A phenylalanine set among leucine, tryptophan and aspartate side chains on a helical surface marked the site addressed here. The target was the putative 2'-deoxynucleoside 5'-phosphate N-hydrolase 1 of Pomacea canaliculata, and the binder was a 72-residue miniprotein. All structures and binding outcomes came from computational prediction, and none was measured experimentally.

Target sequence: MSAKRKIFFAGSIGGGRQYQDLYMRIIEQLKLYGNVLSEFVGNPDIDGFLQDLQWTDKQCHEQDVIWLQESDVLVAECTQPSLGVGYEIARSEAMMKKILILFQAESESELPRKIRGLHNDTTFIVKDYREEELPGLLKDFFSKL

Starting binder sequence: EKETYPDYVSKTVKEAKDRAIRTFEKQGYTIKRTIEAENFAMILMTDPNGKRFLYMIQKEDDGFLGTLMELQ

Modelled complex:
């Protein structure tokens, strides 16, 4: 096996079971293209673990930055609004990472214009998607890295 | 402070986690909670003096890397 890319997946933690299941399905597909850092975001036990962990805000922030720095690619699911995901996108852009932003095409909400404006056809890709399109969309994105 | 512990023997994160648990238990740590995913595991534990620690296990190209962090 050749060395795998490191992929940071970003998703809203407060989005409920529907988004948690979606994130797990996306993460499983991302594993075809690399090692997913912090993949525990989709794990059903994560809320209890974090409650017991009780690390400081500083420790949480510093570890998040370490994972972003280690990653080669950020994949962010942005349908459920999250300030944390927005922060991670901004930090990854500043670090010159490759970025894929996913927003469900059927969503009645709107992806903020500041995030849509990140798109540049090469390093920063913003896509409205339907889940059935995701395998082809990911294959296309990762083939161009 | 953080300390790192490479593991070149384990084939799965479960194996790396189980080896780490045995090692820390022999050193007097008490395991409080664990979480395991395909590429990651985390172990919340306390040493004999009650100090709290997080041990994170990440998959690397040729094995696993453990990172030990003291919690407040």
């Amino acid at each position: 096996m050749s060395a795998k890319r490191k992929i940071f997946f970003a998703g809203s933690i407060g989005g409920g079971r529907q988004y948690q299941d979606l994130y797990m399905r996306i993460i499983e597909q991302l594993k075809l293209y690399g090692n997913v850092l912090s993949e525990f975001v989709g794990n059903p036990d994560i809320d209890g673990f974090l409650q017991d962990l009780q690390w400081t805000d500083k420790q949480c922030h510093e570890q998040d930055v370490i994972w972003l720095q280690e990653s080669d690619v950020l994949v962010a699911e942005c349908t459920q609004p999250s300030l944390g995901v927005g922060y991670e996108i901004a930090r990854s852009e500043a670090m010159m990472k490759k970025i894929l932003i996913l927003f469900q095409a059927e969503s009645e909400s709107e992806l903020p214009r500041k995030i849509r404006g990140l798109h540049n056809d090469t390093t920063f890709i913003v896509k409205d998607y339907r889940e059935e399109e995701l395998p082809g969309l990911l294959k296309d994105f990762f083939s161009k890295l | 402070e953080k300390e790192t512990y490479p593991d070149y023997v384990s084939k799965t994160v479960k194996e790396a986690k189980d080896r780490a648990i045995r090692t820390f238990e022999k050193q007097g740590y008490t395991i409080k909670r664990t979480i395991e995913a395909e590429n990651f595991a985390m172990i919340l534990m306390t040493d004999p003096n009650g100090k709290r620690f997080l041990y994170m296990i990440q998959k690397e190209d040729d094995g696993f890397l453990g990172t030990l962090m003291e919690l407040q």

The binder presented a β-sheet to the target, with Arg33, Ile35, Met42, Leu44 and Leu54 gathered around that phenylalanine, target Phe49. Each round altered the best design so far, termed the baseline, and was compared with it.

In round 1, the L44M variant was predicted to bind the target about as tightly as the baseline. Binder Leu44, on the third strand, lay against target Phe49, Asp52 and Leu53, and methionine kept these contacts, suggesting that a flexible hydrophobic side chain of similar size could fill the same space. Elsewhere, the backbone hydrogen bond from binder Glu36 to target Asn43 was lost. Leucine was retained.

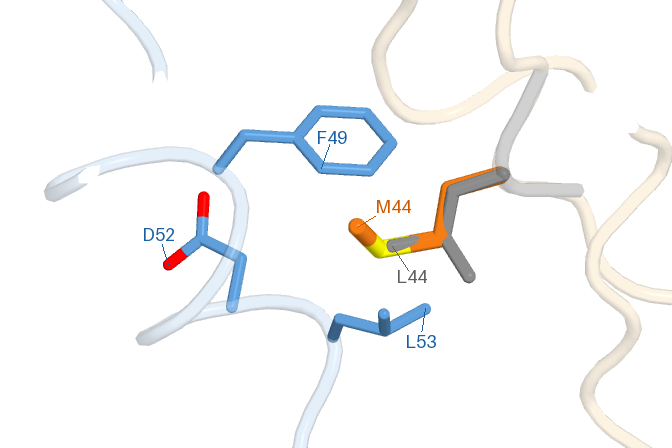
L44M beside target Phe49, Asp52 and Leu53, with the old side chain in gray, the new one in orange and target residues in blue. Each close-up shows one of several predicted models, with close polar atoms joined by dashes; the text follows the consensus of the predictions, so the two can differ.

The D61N substitution of round 2 was neutral for predicted binding. Aspartate and asparagine at this binder loop position both rested on target Ala3, a contact that appeared not to need a negative charge. The baseline was unchanged.

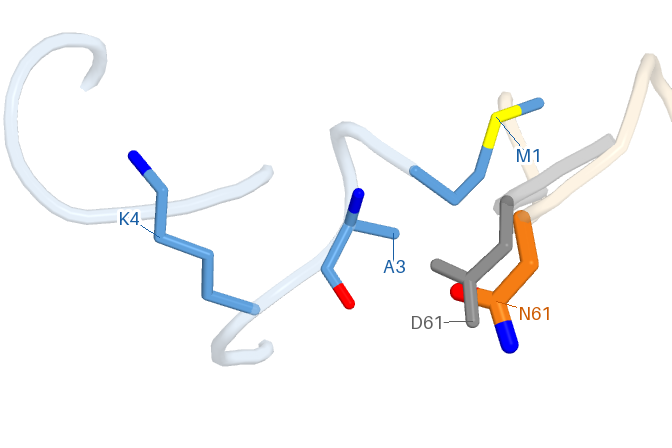
D61N with target Met1, Ala3 and Lys4.

In round 3, E70R left the design an about equally good binder in the model and was not adopted. Binder residue 70, on the fifth strand, hydrogen-bonded to target Gln59 through its backbone both before and after, which probably explained its tolerance of a charge reversal.

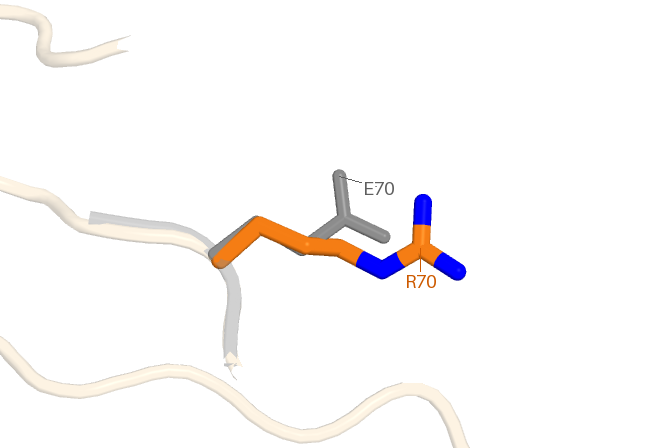
E70R, with no target residue near enough to be drawn.

Round 4 combined R33I, E36R and D61W, and the predicted consequence was weakened binding. In the baseline, binder Arg33 on the second strand had formed a salt bridge with target Asp52, hydrogen-bonded to the backbone of Gly48 and leaned on Phe49. Binder Glu36 had made its backbone bond to target Asn43, and Asp61 had touched target Ala3. The variant could not be placed reliably on the target, so its contacts were unknown. Isoleucine's inability to replace the polar interactions of arginine was a plausible cause, but the effects could not be separated. All three substitutions were discarded.

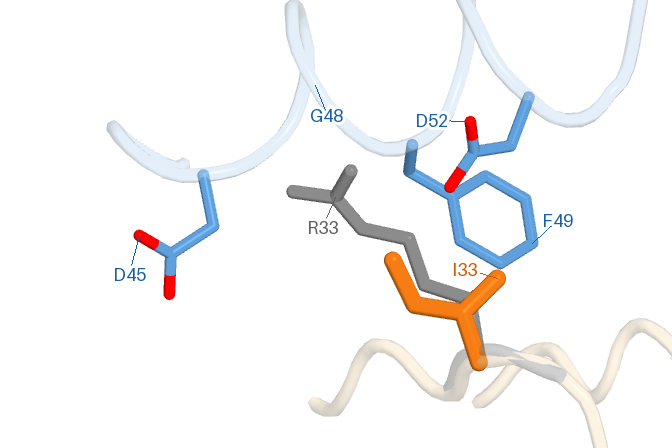
R33I with target Asp45, Gly48, Phe49 and Asp52.

The complex with the L54H variant, in round 5, was predicted to be less tight than that of the baseline. Binder Leu54 on the fourth strand had nestled against target Phe49, Leu53 and Trp55, whereas the histidine variant yielded no dependable binding mode. A polar imidazole was presumably ill suited to so hydrophobic a patch, and leucine was kept.

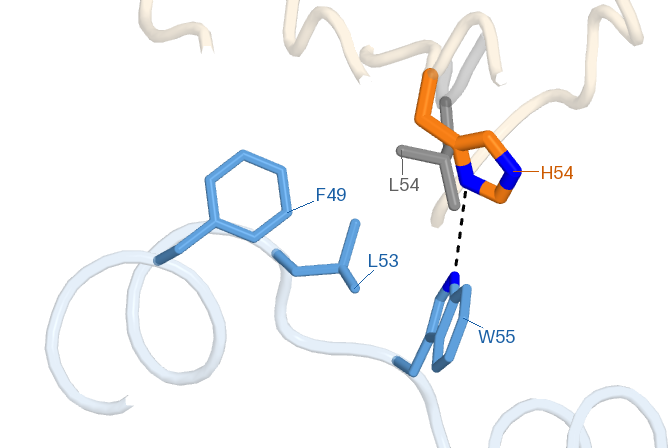
L54H with target Phe49, Leu53 and Trp55.

In round 6, L71H hurt predicted binding and was rejected. Binder Leu71, in the C-terminal loop, had covered target Leu53, and with histidine the arrangement of the complex became uncertain. The result suggested that the nonpolar patch needed a hydrophobic partner even near the end of the binder chain.

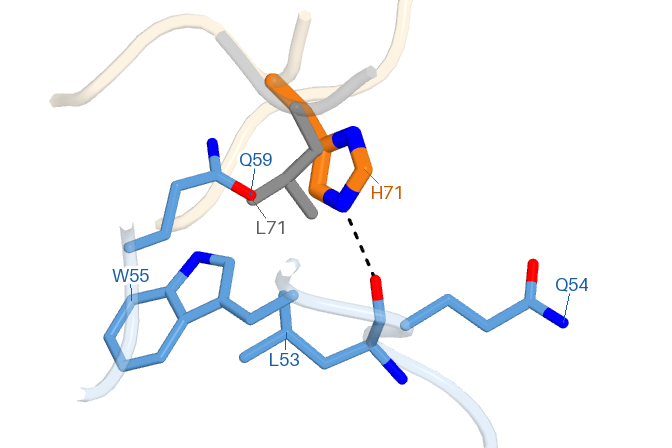
L71H with target Leu53, Gln54, Trp55 and Gln59.

E70T, in round 7, gave a binder predicted to be about as good as the baseline, which was retained. Threonine preserved the main-chain hydrogen bond to target Gln59. Acidic, basic and small polar residues had thus performed alike here, consistent with a contact independent of the side chain.

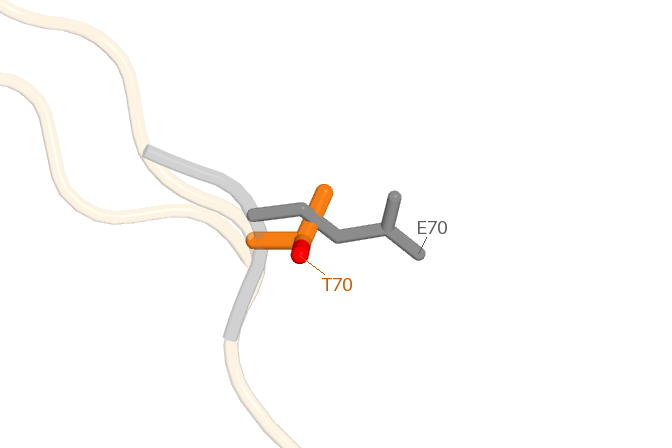
E70T, for which no target residue lay close enough to be shown.

Round 8 introduced F40H, and the computed consequence was greatly strengthened binding. Binder Phe40, on the third strand, had only grazed target Leu37, Glu39 and Trp67. Histidine packed against target Leu37 and the target's own Phe40, and hydrogen-bonded to target Glu39 through both backbone and side chain. Binder Ile35 and Ala37 also came to rest on target Phe40. The imidazole apparently suited this mixed surface because it kept a flat ring for packing while adding a polar group able to engage the glutamate. This variant became the baseline.

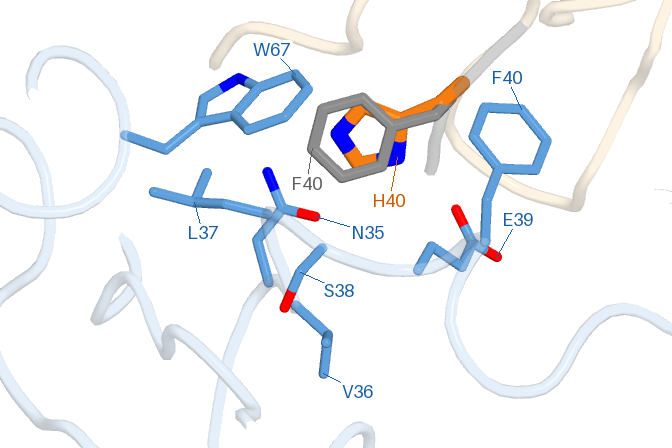
F40H with target Asn35, Val36, Leu37, Ser38, Glu39, Phe40 and Trp67.

In round 9, the K2R variant was predicted to bind more tightly than the new baseline. Lys2, in the binder's N-terminal loop, had hydrogen-bonded to target Gln63. Arginine kept that bond and also lay against target Ile66, so its longer reach and broad guanidinium group may have supplied the gain. Elsewhere, binder Asp61 settled against target Ala3, while binder Gln72 drew back from target Thr56. K2R was carried forward with F40H.

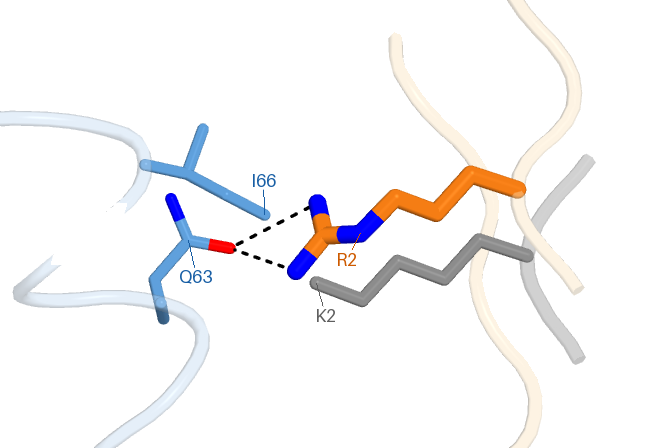
K2R with target Gln63 and Ile66.

The M69Q substitution of round 10 impaired predicted binding and was dropped. Binder Met69, on the fifth strand, had only brushed target Gln59 and Gln63, and glutamine was similarly marginal beside Trp55 and Gln63. These faint contacts did not explain the loss, although an amide may have fitted poorly near the hydrophobic patch.

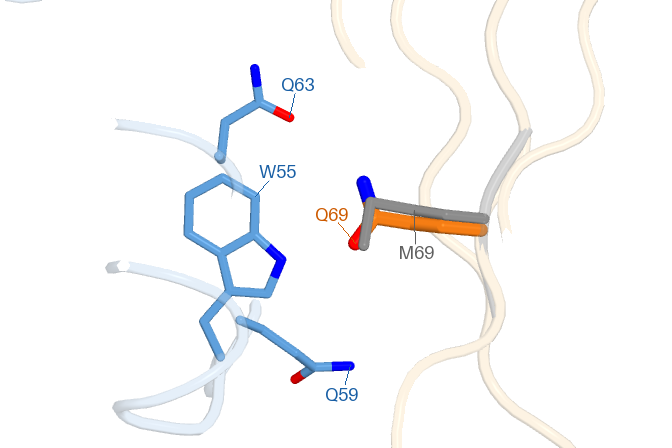
M69Q with target Trp55, Gln59 and Gln63.

In round 11, Q72E left predicted binding strength about the same. The binder's terminal glutamine had made glancing contact with target Thr56 and Gln59, and glutamate sat more firmly on Thr56 without evident benefit. The substitution was not adopted in this round.

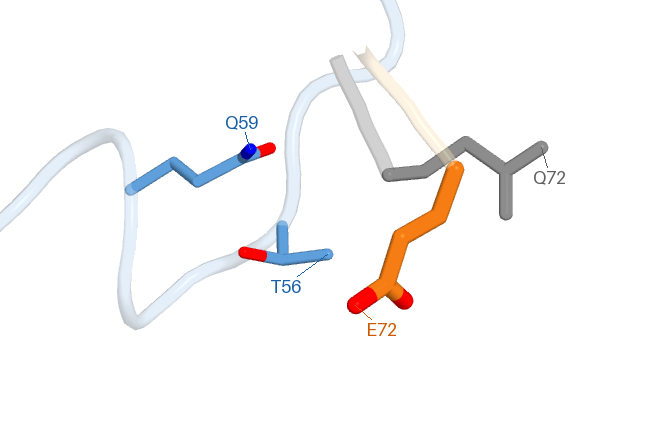
Q72E with target Thr56 and Gln59.

Round 12 brought together E36I, H40W and A41W, with greatly weakened binding as the predicted consequence. Binder Glu36 had been only loosely near target Phe40 and Asn43, and isoleucine made a backbone hydrogen bond to Asn43. Tryptophan at binder position 40 still touched target Glu39 but lost the histidine's hydrogen bonds and its packing on Leu37 and Phe40. Binder Ala41 had skimmed target Phe40, whereas Trp41 found no persistent partner. Binder Ile35 and Ala37 also lost contact with target Phe40, although binder Glu38 and Gln72 gained packing on target Lys31 and Thr56, respectively. Disruption of the histidine's network was a likely contributor, but no substitution was isolated, and none was kept.

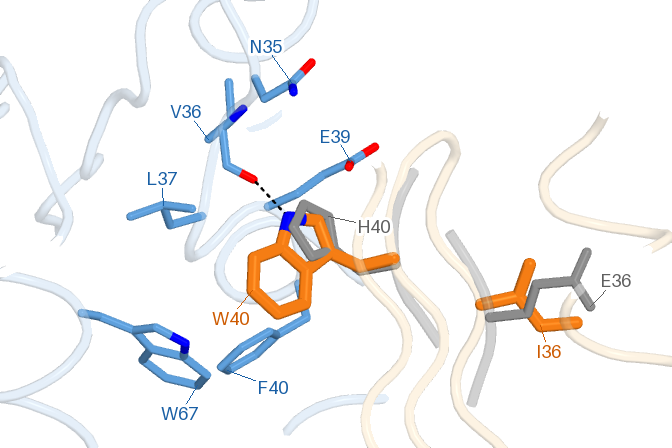
H40W and E36I with target Asn35, Val36, Leu37, Glu39, Phe40 and Trp67.

In round 13, the H40M variant was expected to bind less tightly than the baseline. Methionine packed on target Phe40 and Trp67 but gave up Leu37 and the hydrogen bonds to Glu39, and binder Lys59 lost its backbone bond to target Asn35. Together with the original phenylalanine, this suggested that hydrophobic bulk alone was insufficient. The tryptophan variant, though confounded, was consistent with a need for a compact polar ring. Histidine remained in place.

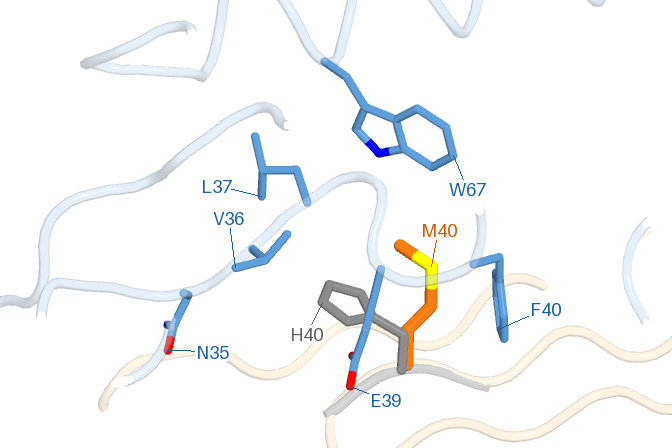
H40M with target Asn35, Val36, Leu37, Glu39, Phe40 and Trp67.

E38N, in round 14, severely hurt predicted binding and was rejected. Binder Glu38, in the loop between the second and third strands, had formed a salt bridge with target Lys31 and a backbone hydrogen bond to target Glu39, despite lying near the like charges of Glu28 and Glu39. The shorter, neutral asparagine made only weak contact with these residues. Binder His40 gained a hydrogen bond to the backbone of target Val36, while binder Glu70 lost its bond to target Gln59. The salt bridge and the anchoring of the loop evidently outweighed any relief from repulsion.

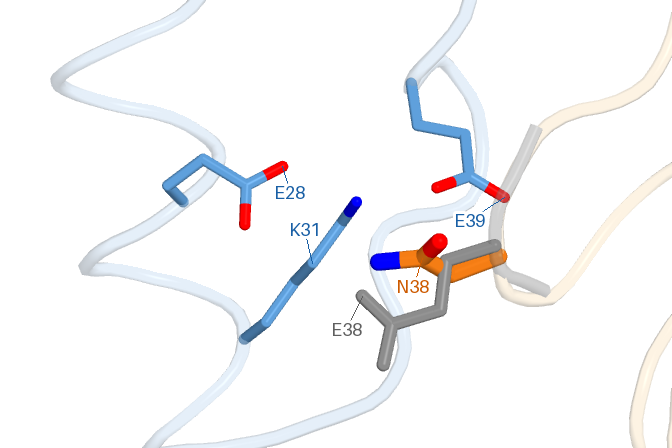
E38N with target Glu28, Lys31 and Glu39.

In round 15, D61P left the design an about equally good binder by prediction. In this baseline, binder Asp61 touched target Ala3 and hydrogen-bonded to the backbone of Lys4, whereas proline merely grazed Ala3. As with asparagine, the tolerance implied that this peripheral contact contributed little. Aspartate was retained.

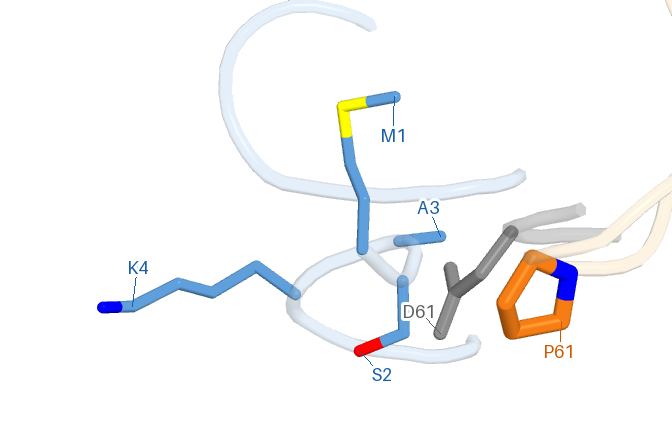
D61P with target Met1, Ser2, Ala3 and Lys4.

Round 16 combined E3I, V13A and Q72E, and the predicted consequence was strengthened binding. Neither binder position 3, on the first strand, nor position 13, in the helix, held a lasting target contact before or after. Glu72, like Gln72, only brushed target Thr56 and Gln59. The contacts therefore did not account for the gain. Because Q72E alone had been neutral, an indirect effect of the other substitutions, or of the combination, on the binder's fold was possible. All three were adopted.

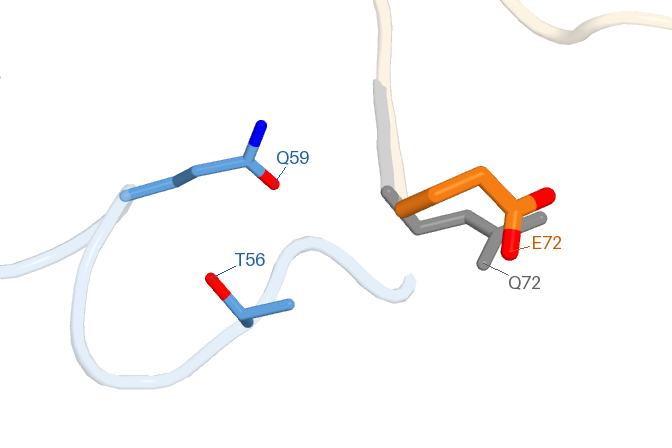
Q72E with target Thr56 and Gln59.

The best design overall carried K2R, E3I, V13A, F40H and Q72E. It was predicted to bind far better than the starting design, and its interface was modelled with confidence.

Final binder sequence: ERITYPDYVSKTAKEAKDRAIRTFEKQGYTIKRTIEAENHAMILMTDPNGKRFLYMIQKEDDGFLGTLMELE

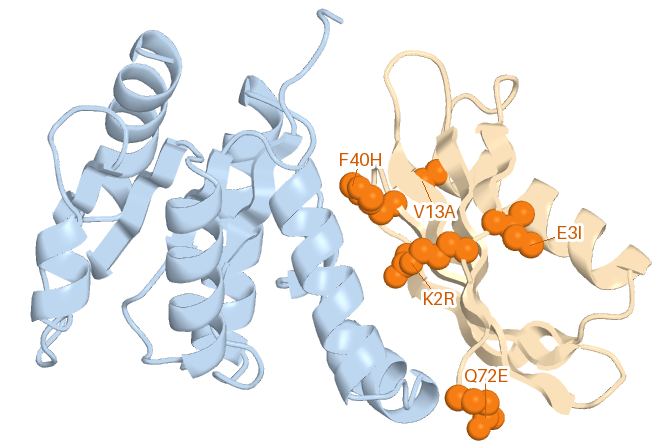
The final complex, with the target in pale blue, the binder in pale orange and the side chains that differ from the start as orange spheres.

Overall, the predictions favored hydrophobic coverage of target Phe40, Phe49, Leu53 and Trp55, supplied by binder Ile35, Met42, Leu44, Leu54 and Leu71, with methionine an acceptable alternative at position 44. Around this core they favored histidine at binder position 40 to engage target Leu37, Glu39 and Phe40, glutamate at 38 to pair with target Lys31, and arginine at 2 to span target Gln63 and Ile66. Binder Arg33, paired with target Asp52, appeared worth keeping, although it was never tested alone. Binder positions 61, 70 and 72 were comparatively permissive. The predictions argued against histidine at 54 or 71, glutamine at 69, a purely hydrophobic side chain at 40, and exchanging the glutamate at 38 for a shorter, neutral residue.